# Mutating a nanobody against a bAvd-like domain-containing protein

The target is a bacterial bAvd-like domain-containing protein.

Target sequence: MNNDFTQNLPIVQRIYGFYKTFHSYLGKFPKSEKYTLGQTIESNTLKMLEEILLVGNSSIDPSLKKDKLILASSKLDLIKLLIRLSYDIKAIDQKGYIALEEMLQEIGKMLGGWIRSIKV

Starting nanobody, numbered sequentially along the chain: QVQLQESGGGLVQAGGSLKLSCTASGLTGYILIAGWFRQIARKKREFVASIASSDNNTNYLDSVKGRFIISRDDAKNTLYLQMNSLKPEDTAVYYCAAVLLYYGSDDLTLSDYWGQGTQVTVSS

Predicted starting complex, target first:
């Protein structure tokens, strides 16, 4: 059976990997931030993943695809900001911040390259 | 154990309509996206339509856009595909699919699930 939603999109595996890694750090969040800042990061990561899945396995209008990918890029920017905030308020340590930031930078390179490849 | 079951296929004349249903049972975790694929004889399975869980945003194969409408009813764990203005080239086995994010034994898991398919035949 063909797994067309997930296995033909390397960026999906990278976003999933980030979510999984972040979820492991979320267990260490102070209670006051876990159900606010932490949940916001997870929620926006899931929304970004959904946006990528919507466009990744379809022959859709290039302009619409580009718009949806730009929306995903906006969510990535927010997630980067919230991960930095998590470090600034000490919800994650420096090791966690560096690991998560490296994953987000890789996702950003892939997403940016994909957006640039779309000819409208 | 997650199972997806399609129904509503059949024989219809060109220009006609059908509504497919896909009922999920045994759901665990979070559905990220659900959709429909089809397999025309002797060809690879192709994407038809999808709907995202968080905002119901949709996407369609260009050749069905404006004719097919994907929707869902969360209370019934059911995904629908309304197929209007059917053409002979829409003849295929239609499969529903979903991507789930769930907690397995010790780890978070991302998995695809597929139904068994339902035949749609459009006669000229």

All structures and binding effects here are computed, not measured.

## Leu32 to Phe

What happens when the binder's Leu32, in CDR1, becomes Phe? The variant comes out behind the starting design, our first baseline, in the prediction. Leu32 rests against the target's Leu46, Leu49, Glu50 and Leu53. A rigid ring may fit this helical surface less well, but the variant has no reliable modelled pose to confirm that.

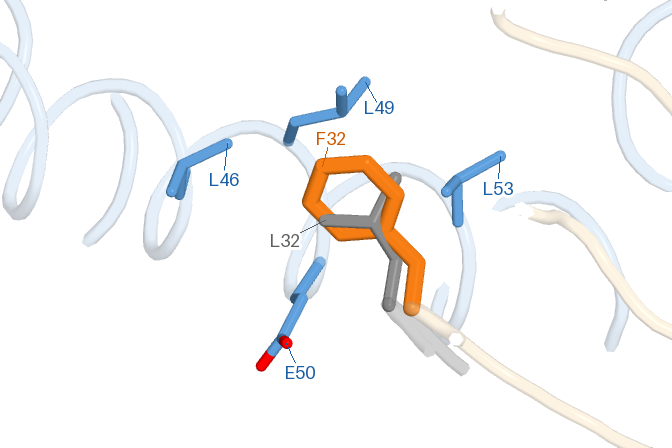
Leu32 to Phe, with the old side chain gray, the new one orange, and target Leu46, Leu49, Glu50 and Leu53 blue. In every panel, a dashed line is a polar contact in that particular model; the text counts only contacts that most of the models share.

## Ile33 to Val and Ala52 to Arg

How does Ile33 to Val in CDR1 fare alongside Ala52 to Arg in CDR2? The predicted effect is strongly negative. Both original residues touch the target's Leu54, and Ile33 also reaches its Phe5 and Leu53. A long, charged Arg could crowd this hydrophobic patch, though the variant cannot be placed reliably and neither mutation is isolated.

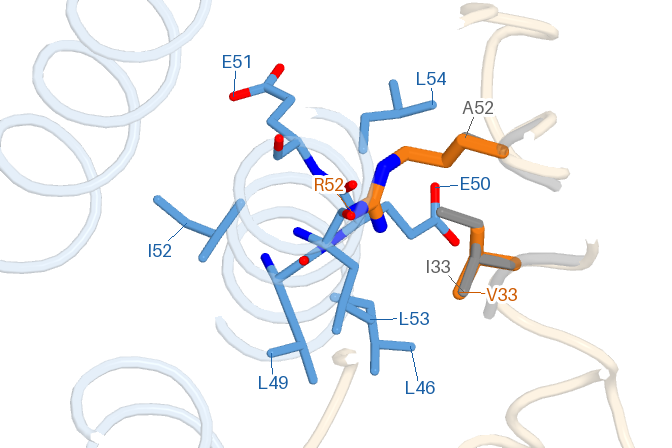
Ile33 to Val and Ala52 to Arg, laid onto the baseline's pose near target Glu50, Leu53 and Leu54.

## Ala52 to Met and Val99 to Phe

What if Ala52 becomes Met while Val99, in CDR3, becomes Phe? This is a far poorer predicted binder. In the baseline, Ala52 meets target Leu54, and Val99 meets target Phe5 and Thr6. Enlarging both may overfill the interface, although the new arrangement is uncertain.

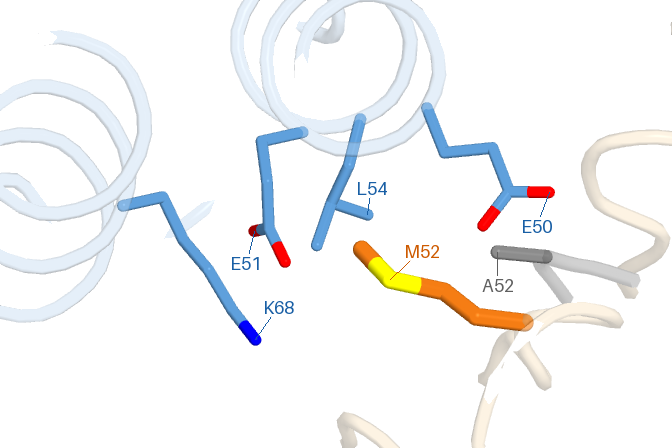
Ala52 to Met, with target Glu50, Glu51, Leu54 and Lys68.

## Ser53 to Ala and Leu108 to Ile

What follows from Ser53 to Ala in CDR2 plus Leu108 to Ile in CDR3? The pair is predicted to be roughly neutral, so the baseline stays. Binder position 53 only grazes target Glu50 either way. Ile108 keeps the backbone hydrogen bond to target Tyr16 and extends its packing from Tyr19 to Lys20 and His23. The binder's Tyr103 switches its hydrogen bond from target His23 to Tyr19. Some packing on target Phe5 and Leu54 is lost, perhaps cancelling the gains.

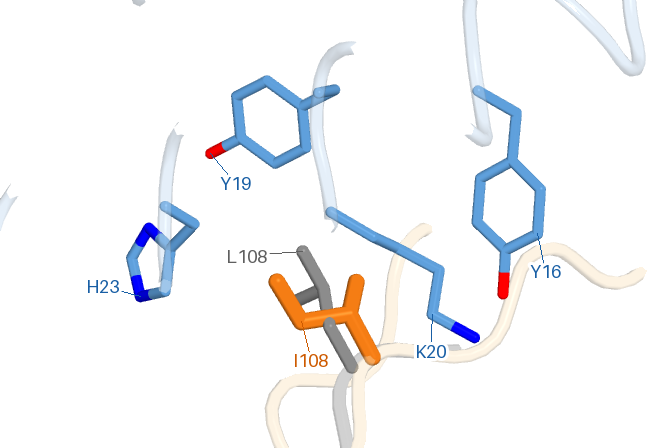
Leu108 to Ile, with target Tyr16, Tyr19, Lys20 and His23.

## Leu32 to Glu

How does the binder respond to Leu32 to Glu? The mutation is expected to hurt badly. No dependable pose emerges, but Glu would plausibly bring a negative charge among the target's Leu46, Leu49 and Leu53, beside the equally negative Glu50.

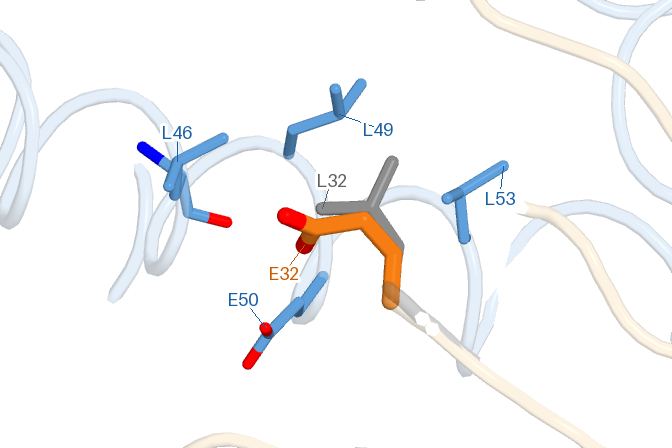
Leu32 to Glu, laid onto the baseline's pose beside target Leu46, Leu49, Glu50 and Leu53.

## Asp112 to Gln

What does Asp112 to Gln do, late in CDR3? Its predicted effect is positive, and it enters the baseline. Asp112 simply lies against target Thr6. Gln112 instead packs against target Phe5 and hydrogen-bonds to that residue's backbone, while its own backbone bonds to target Gln7. The longer, neutral amide seems to reach this N-terminal stretch better, outweighing a lost hydrogen bond between binder Asn57 and target Lys68.

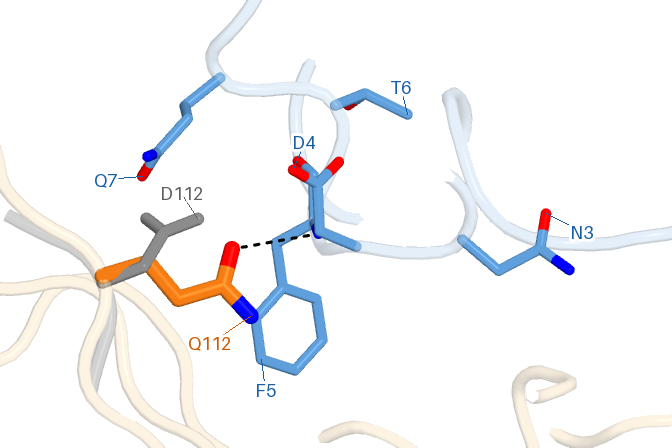
Asp112 to Gln, with target Asn3 through Gln7.

## Gly35 to Tyr

Does Gly35 to Tyr, in CDR1, help or hurt? It is predicted to be deleterious. Gly35 hardly reaches target Phe5, whereas Tyr35 hydrogen-bonds to the backbone of target Leu53. However, the binder's Tyr30 loses its bond to target Glu50, and Ile33 comes off target Phe5. Making room for the ring may cost more here than it returns.

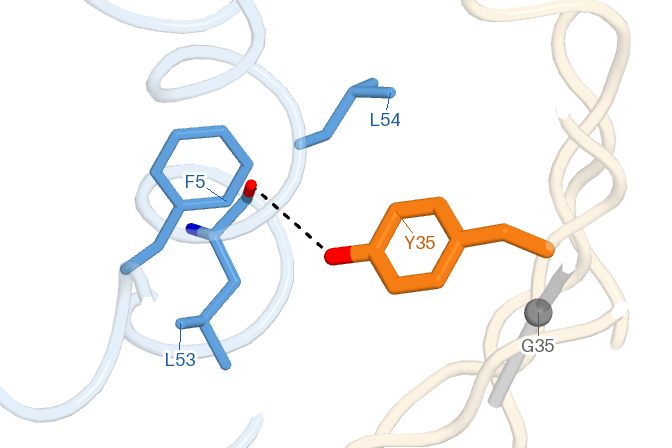
Gly35 to Tyr, with target Phe5, Leu53 and Leu54.

## Ser54 to Glu and Leu110 to Ile

Where do Ser54 to Glu in CDR2 and Leu110 to Ile in CDR3 leave the design? It falls far behind in the prediction. Binder Ser54 hydrogen-bonds to target Glu50 through both backbone and side chain, and Leu110 leans on target Tyr16. Repulsion between the glutamates is a reasonable suspect, but two mutations and an unresolved pose leave the cause open.

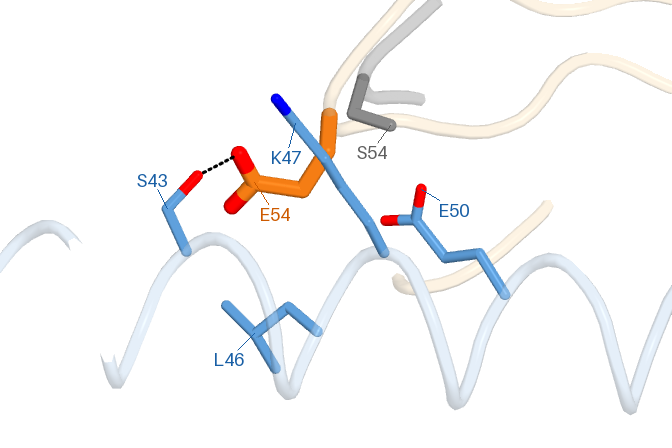
Ser54 to Glu, with target Ser43, Leu46, Lys47 and Glu50.

## Leu108 to Ile

What about Leu108 to Ile by itself? The variant comes out far ahead in the prediction and becomes the baseline, retaining Gln112. Ile108 preserves the backbone bond to target Tyr16 and the contact with Tyr19, while trading Lys20 for His23. The binder's Tyr103 gains packing and a hydrogen bond with target Tyr19.

Branching closer to the backbone may seat this loop better on the helix. The earlier, neutral variant carried Ala53 and lacked Gln112, and either difference could explain the contrast.

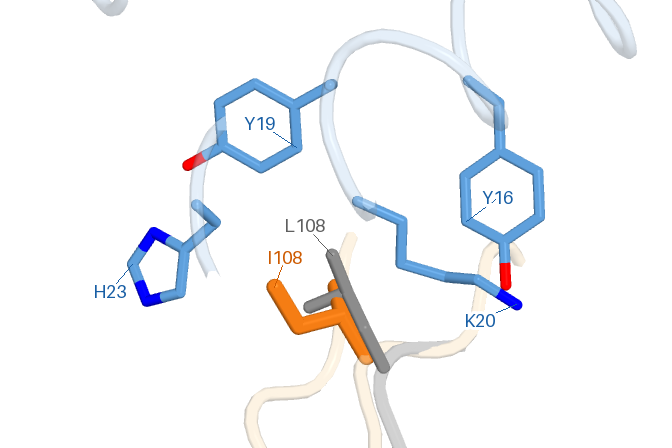
Leu108 to Ile, beside target Tyr16, Tyr19, Lys20 and His23.

## Ala34 to Ile and Leu110 to Asn

How do Ala34 to Ile in CDR1 and Leu110 to Asn work together? They are predicted to be strongly deleterious. Binder position 34 stays at the fringe of target Phe5, and Asn110 still touches target Tyr16, so the direct contacts explain little. A polar amide may suit that ring less than Leu does, or Ile34 may disturb its neighbours: binder Tyr30 loses its bond to target Glu50, and Val99 leaves target Thr6.

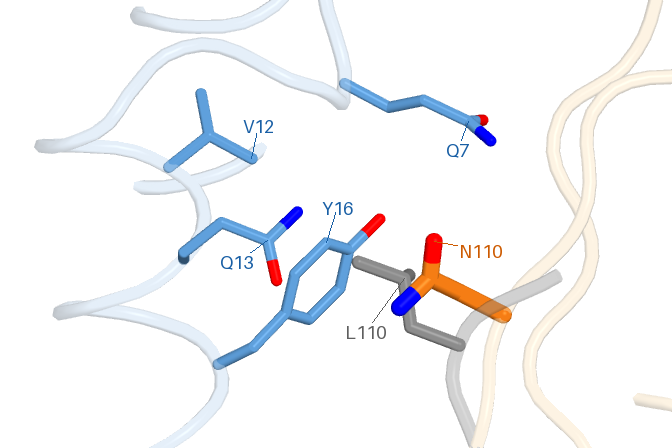
Leu110 to Asn, with target Gln7, Val12, Gln13 and Tyr16.

## Ser50 to Tyr and Thr58 to Gly

What comes of Ser50 to Tyr and Thr58 to Gly, both in CDR2? The result is a much poorer predicted binder. Tyr50 keeps contact with target Phe5, packs against target Leu54 and hydrogen-bonds to its backbone. Gly58 gives up a marginal contact with that leucine. Meanwhile, the binder's framework residues Phe37 and Phe47 lose target Asn3 and Ser58, respectively. The ring may displace the framework, or Gly may loosen CDR2.

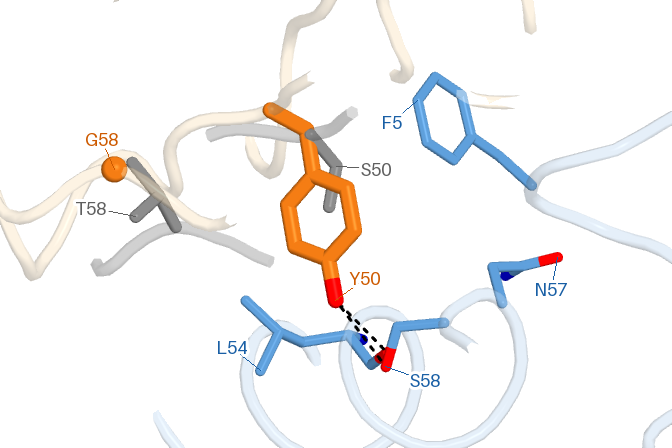
Ser50 to Tyr and Thr58 to Gly, with target Phe5, Leu54, Asn57 and Ser58.

## Ile33 to Val and Gly35 to Tyr

What happens when Ile33 to Val accompanies Gly35 to Tyr? The pair is predicted to be beneficial, and both join the baseline. Val33 keeps target Leu53 and Leu54 but exchanges Phe5 for Glu50. Tyr35 again bonds to the backbone of target Leu53, and now also packs against and hydrogen-bonds to target Asn57.

Since Tyr35 alone is expected to hurt in the earlier variant, the smaller Val may give it room. The baseline has also acquired Ile108 in between, so that explanation remains tentative.

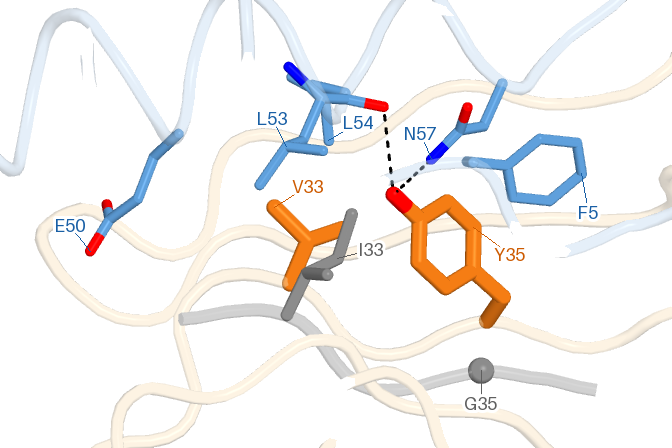
Ile33 to Val and Gly35 to Tyr, with target Phe5, Glu50, Leu53, Leu54 and Asn57.

## Val99 to Phe

How does Val99 to Phe fare alone? The predicted effect is negative. Val99 touches target Thr6 and Leu53, while Phe99 touches Phe5 and Leu53. The binder's Asn59 and Gln112 lose hydrogen bonds to the target backbone at Leu54 and Asn3, respectively, suggesting that the larger ring shifts the surrounding fit.

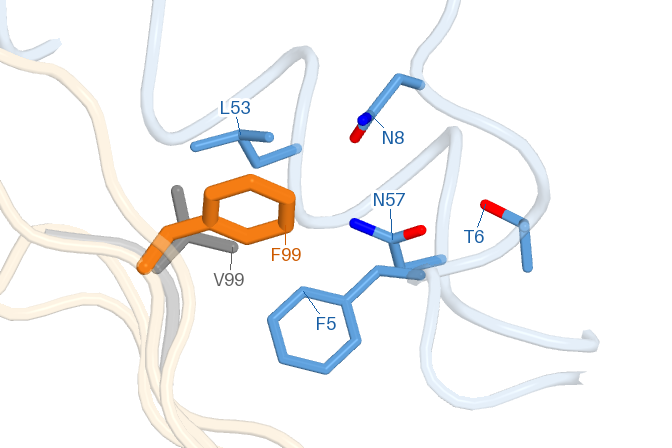
Val99 to Phe, with target Phe5, Thr6, Asn8, Leu53 and Asn57.

## Asp107 to Trp

What is the effect of Asp107 to Trp in CDR3? It is expected to hurt. Asp107 forms a salt bridge with target Lys20, whereas Trp107 finds no lasting partner. Binder Tyr35 also loses target Asn57, and Ile108 loses target Tyr19. Complementary charge appears more useful here than a large hydrophobic surface.

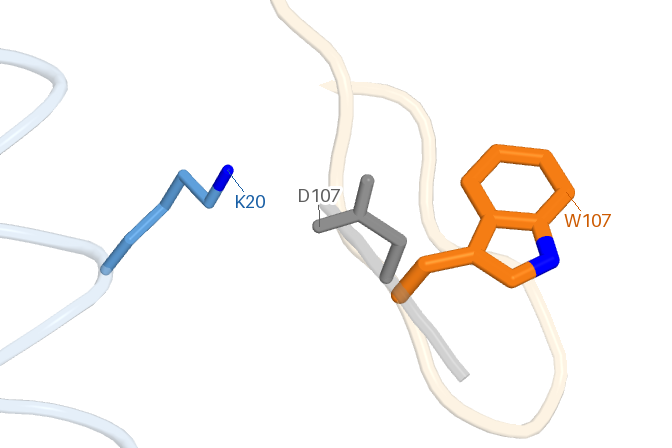
Asp107 to Trp, with target Lys20.

## Ser54 to Ala and Ile108 to Tyr

How does a variant with Ser54 to Ala and Ile108 to Tyr compare? It comes out far behind in the prediction. Ala54 keeps the backbone bond to target Glu50, but loses the side-chain bond and the contact with target Lys47. Tyr108 spreads across target Tyr16, Tyr19, Lys20 and His23 and bonds to His23, yet binder Tyr103 loses its bond to target Tyr19. Either the missing hydroxyl or the added bulk could be responsible.

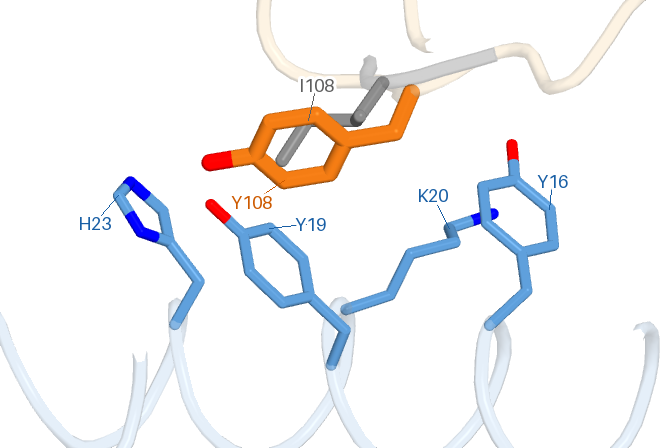
Ile108 to Tyr, with target Tyr16, Tyr19, Lys20 and His23.

## The design with Val33, Tyr35, Ile108 and Gln112

The best design carries Ile33 to Val, Gly35 to Tyr, Leu108 to Ile and Asp112 to Gln. It is a far better predicted binder than the starting nanobody, and its interface is modelled with confidence.

Final sequence: QVQLQESGGGLVQAGGSLKLSCTASGLTGYILVAYWFRQIARKKREFVASIASSDNNTNYLDSVKGRFIISRDDAKNTLYLQMNSLKPEDTAVYYCAAVLLYYGSDDITLSQYWGQGTQVTVSS

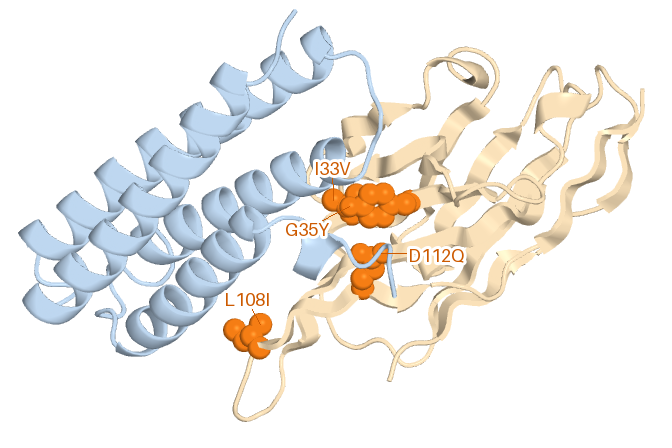
The final complex, with the target pale blue, the binder pale orange and the mutated side chains as orange spheres.

Against the target helix bearing Glu50, Leu53 and Leu54, the predictions favor modest aliphatic side chains: the binder's Leu32, Val33, Ala52 and Val99. They also favor hydrogen-bond donors for target Glu50, supplied by Tyr30 and Ser54. Tyr35 is favored only in the variant that also has Val33 and Ile108.

Along the target's Tyr16 to His23, the favored binder has Ile108 and Leu110 for packing, Tyr103 bonded to target Tyr19, and an acidic Asp107 opposite target Lys20. Near the target's N-terminus, the neutral amide of Gln112 engages the backbone.

The predictions argue against Phe at binder positions 32 and 99, a negative charge at 32, and trading Asp107 for Trp. Enlarging positions 50, 52 or 108 and replacing Ser54 or Leu110 also look unfavorable, though that evidence comes only from paired mutations. Added bulk tends to fall behind in the prediction when it costs established contacts elsewhere.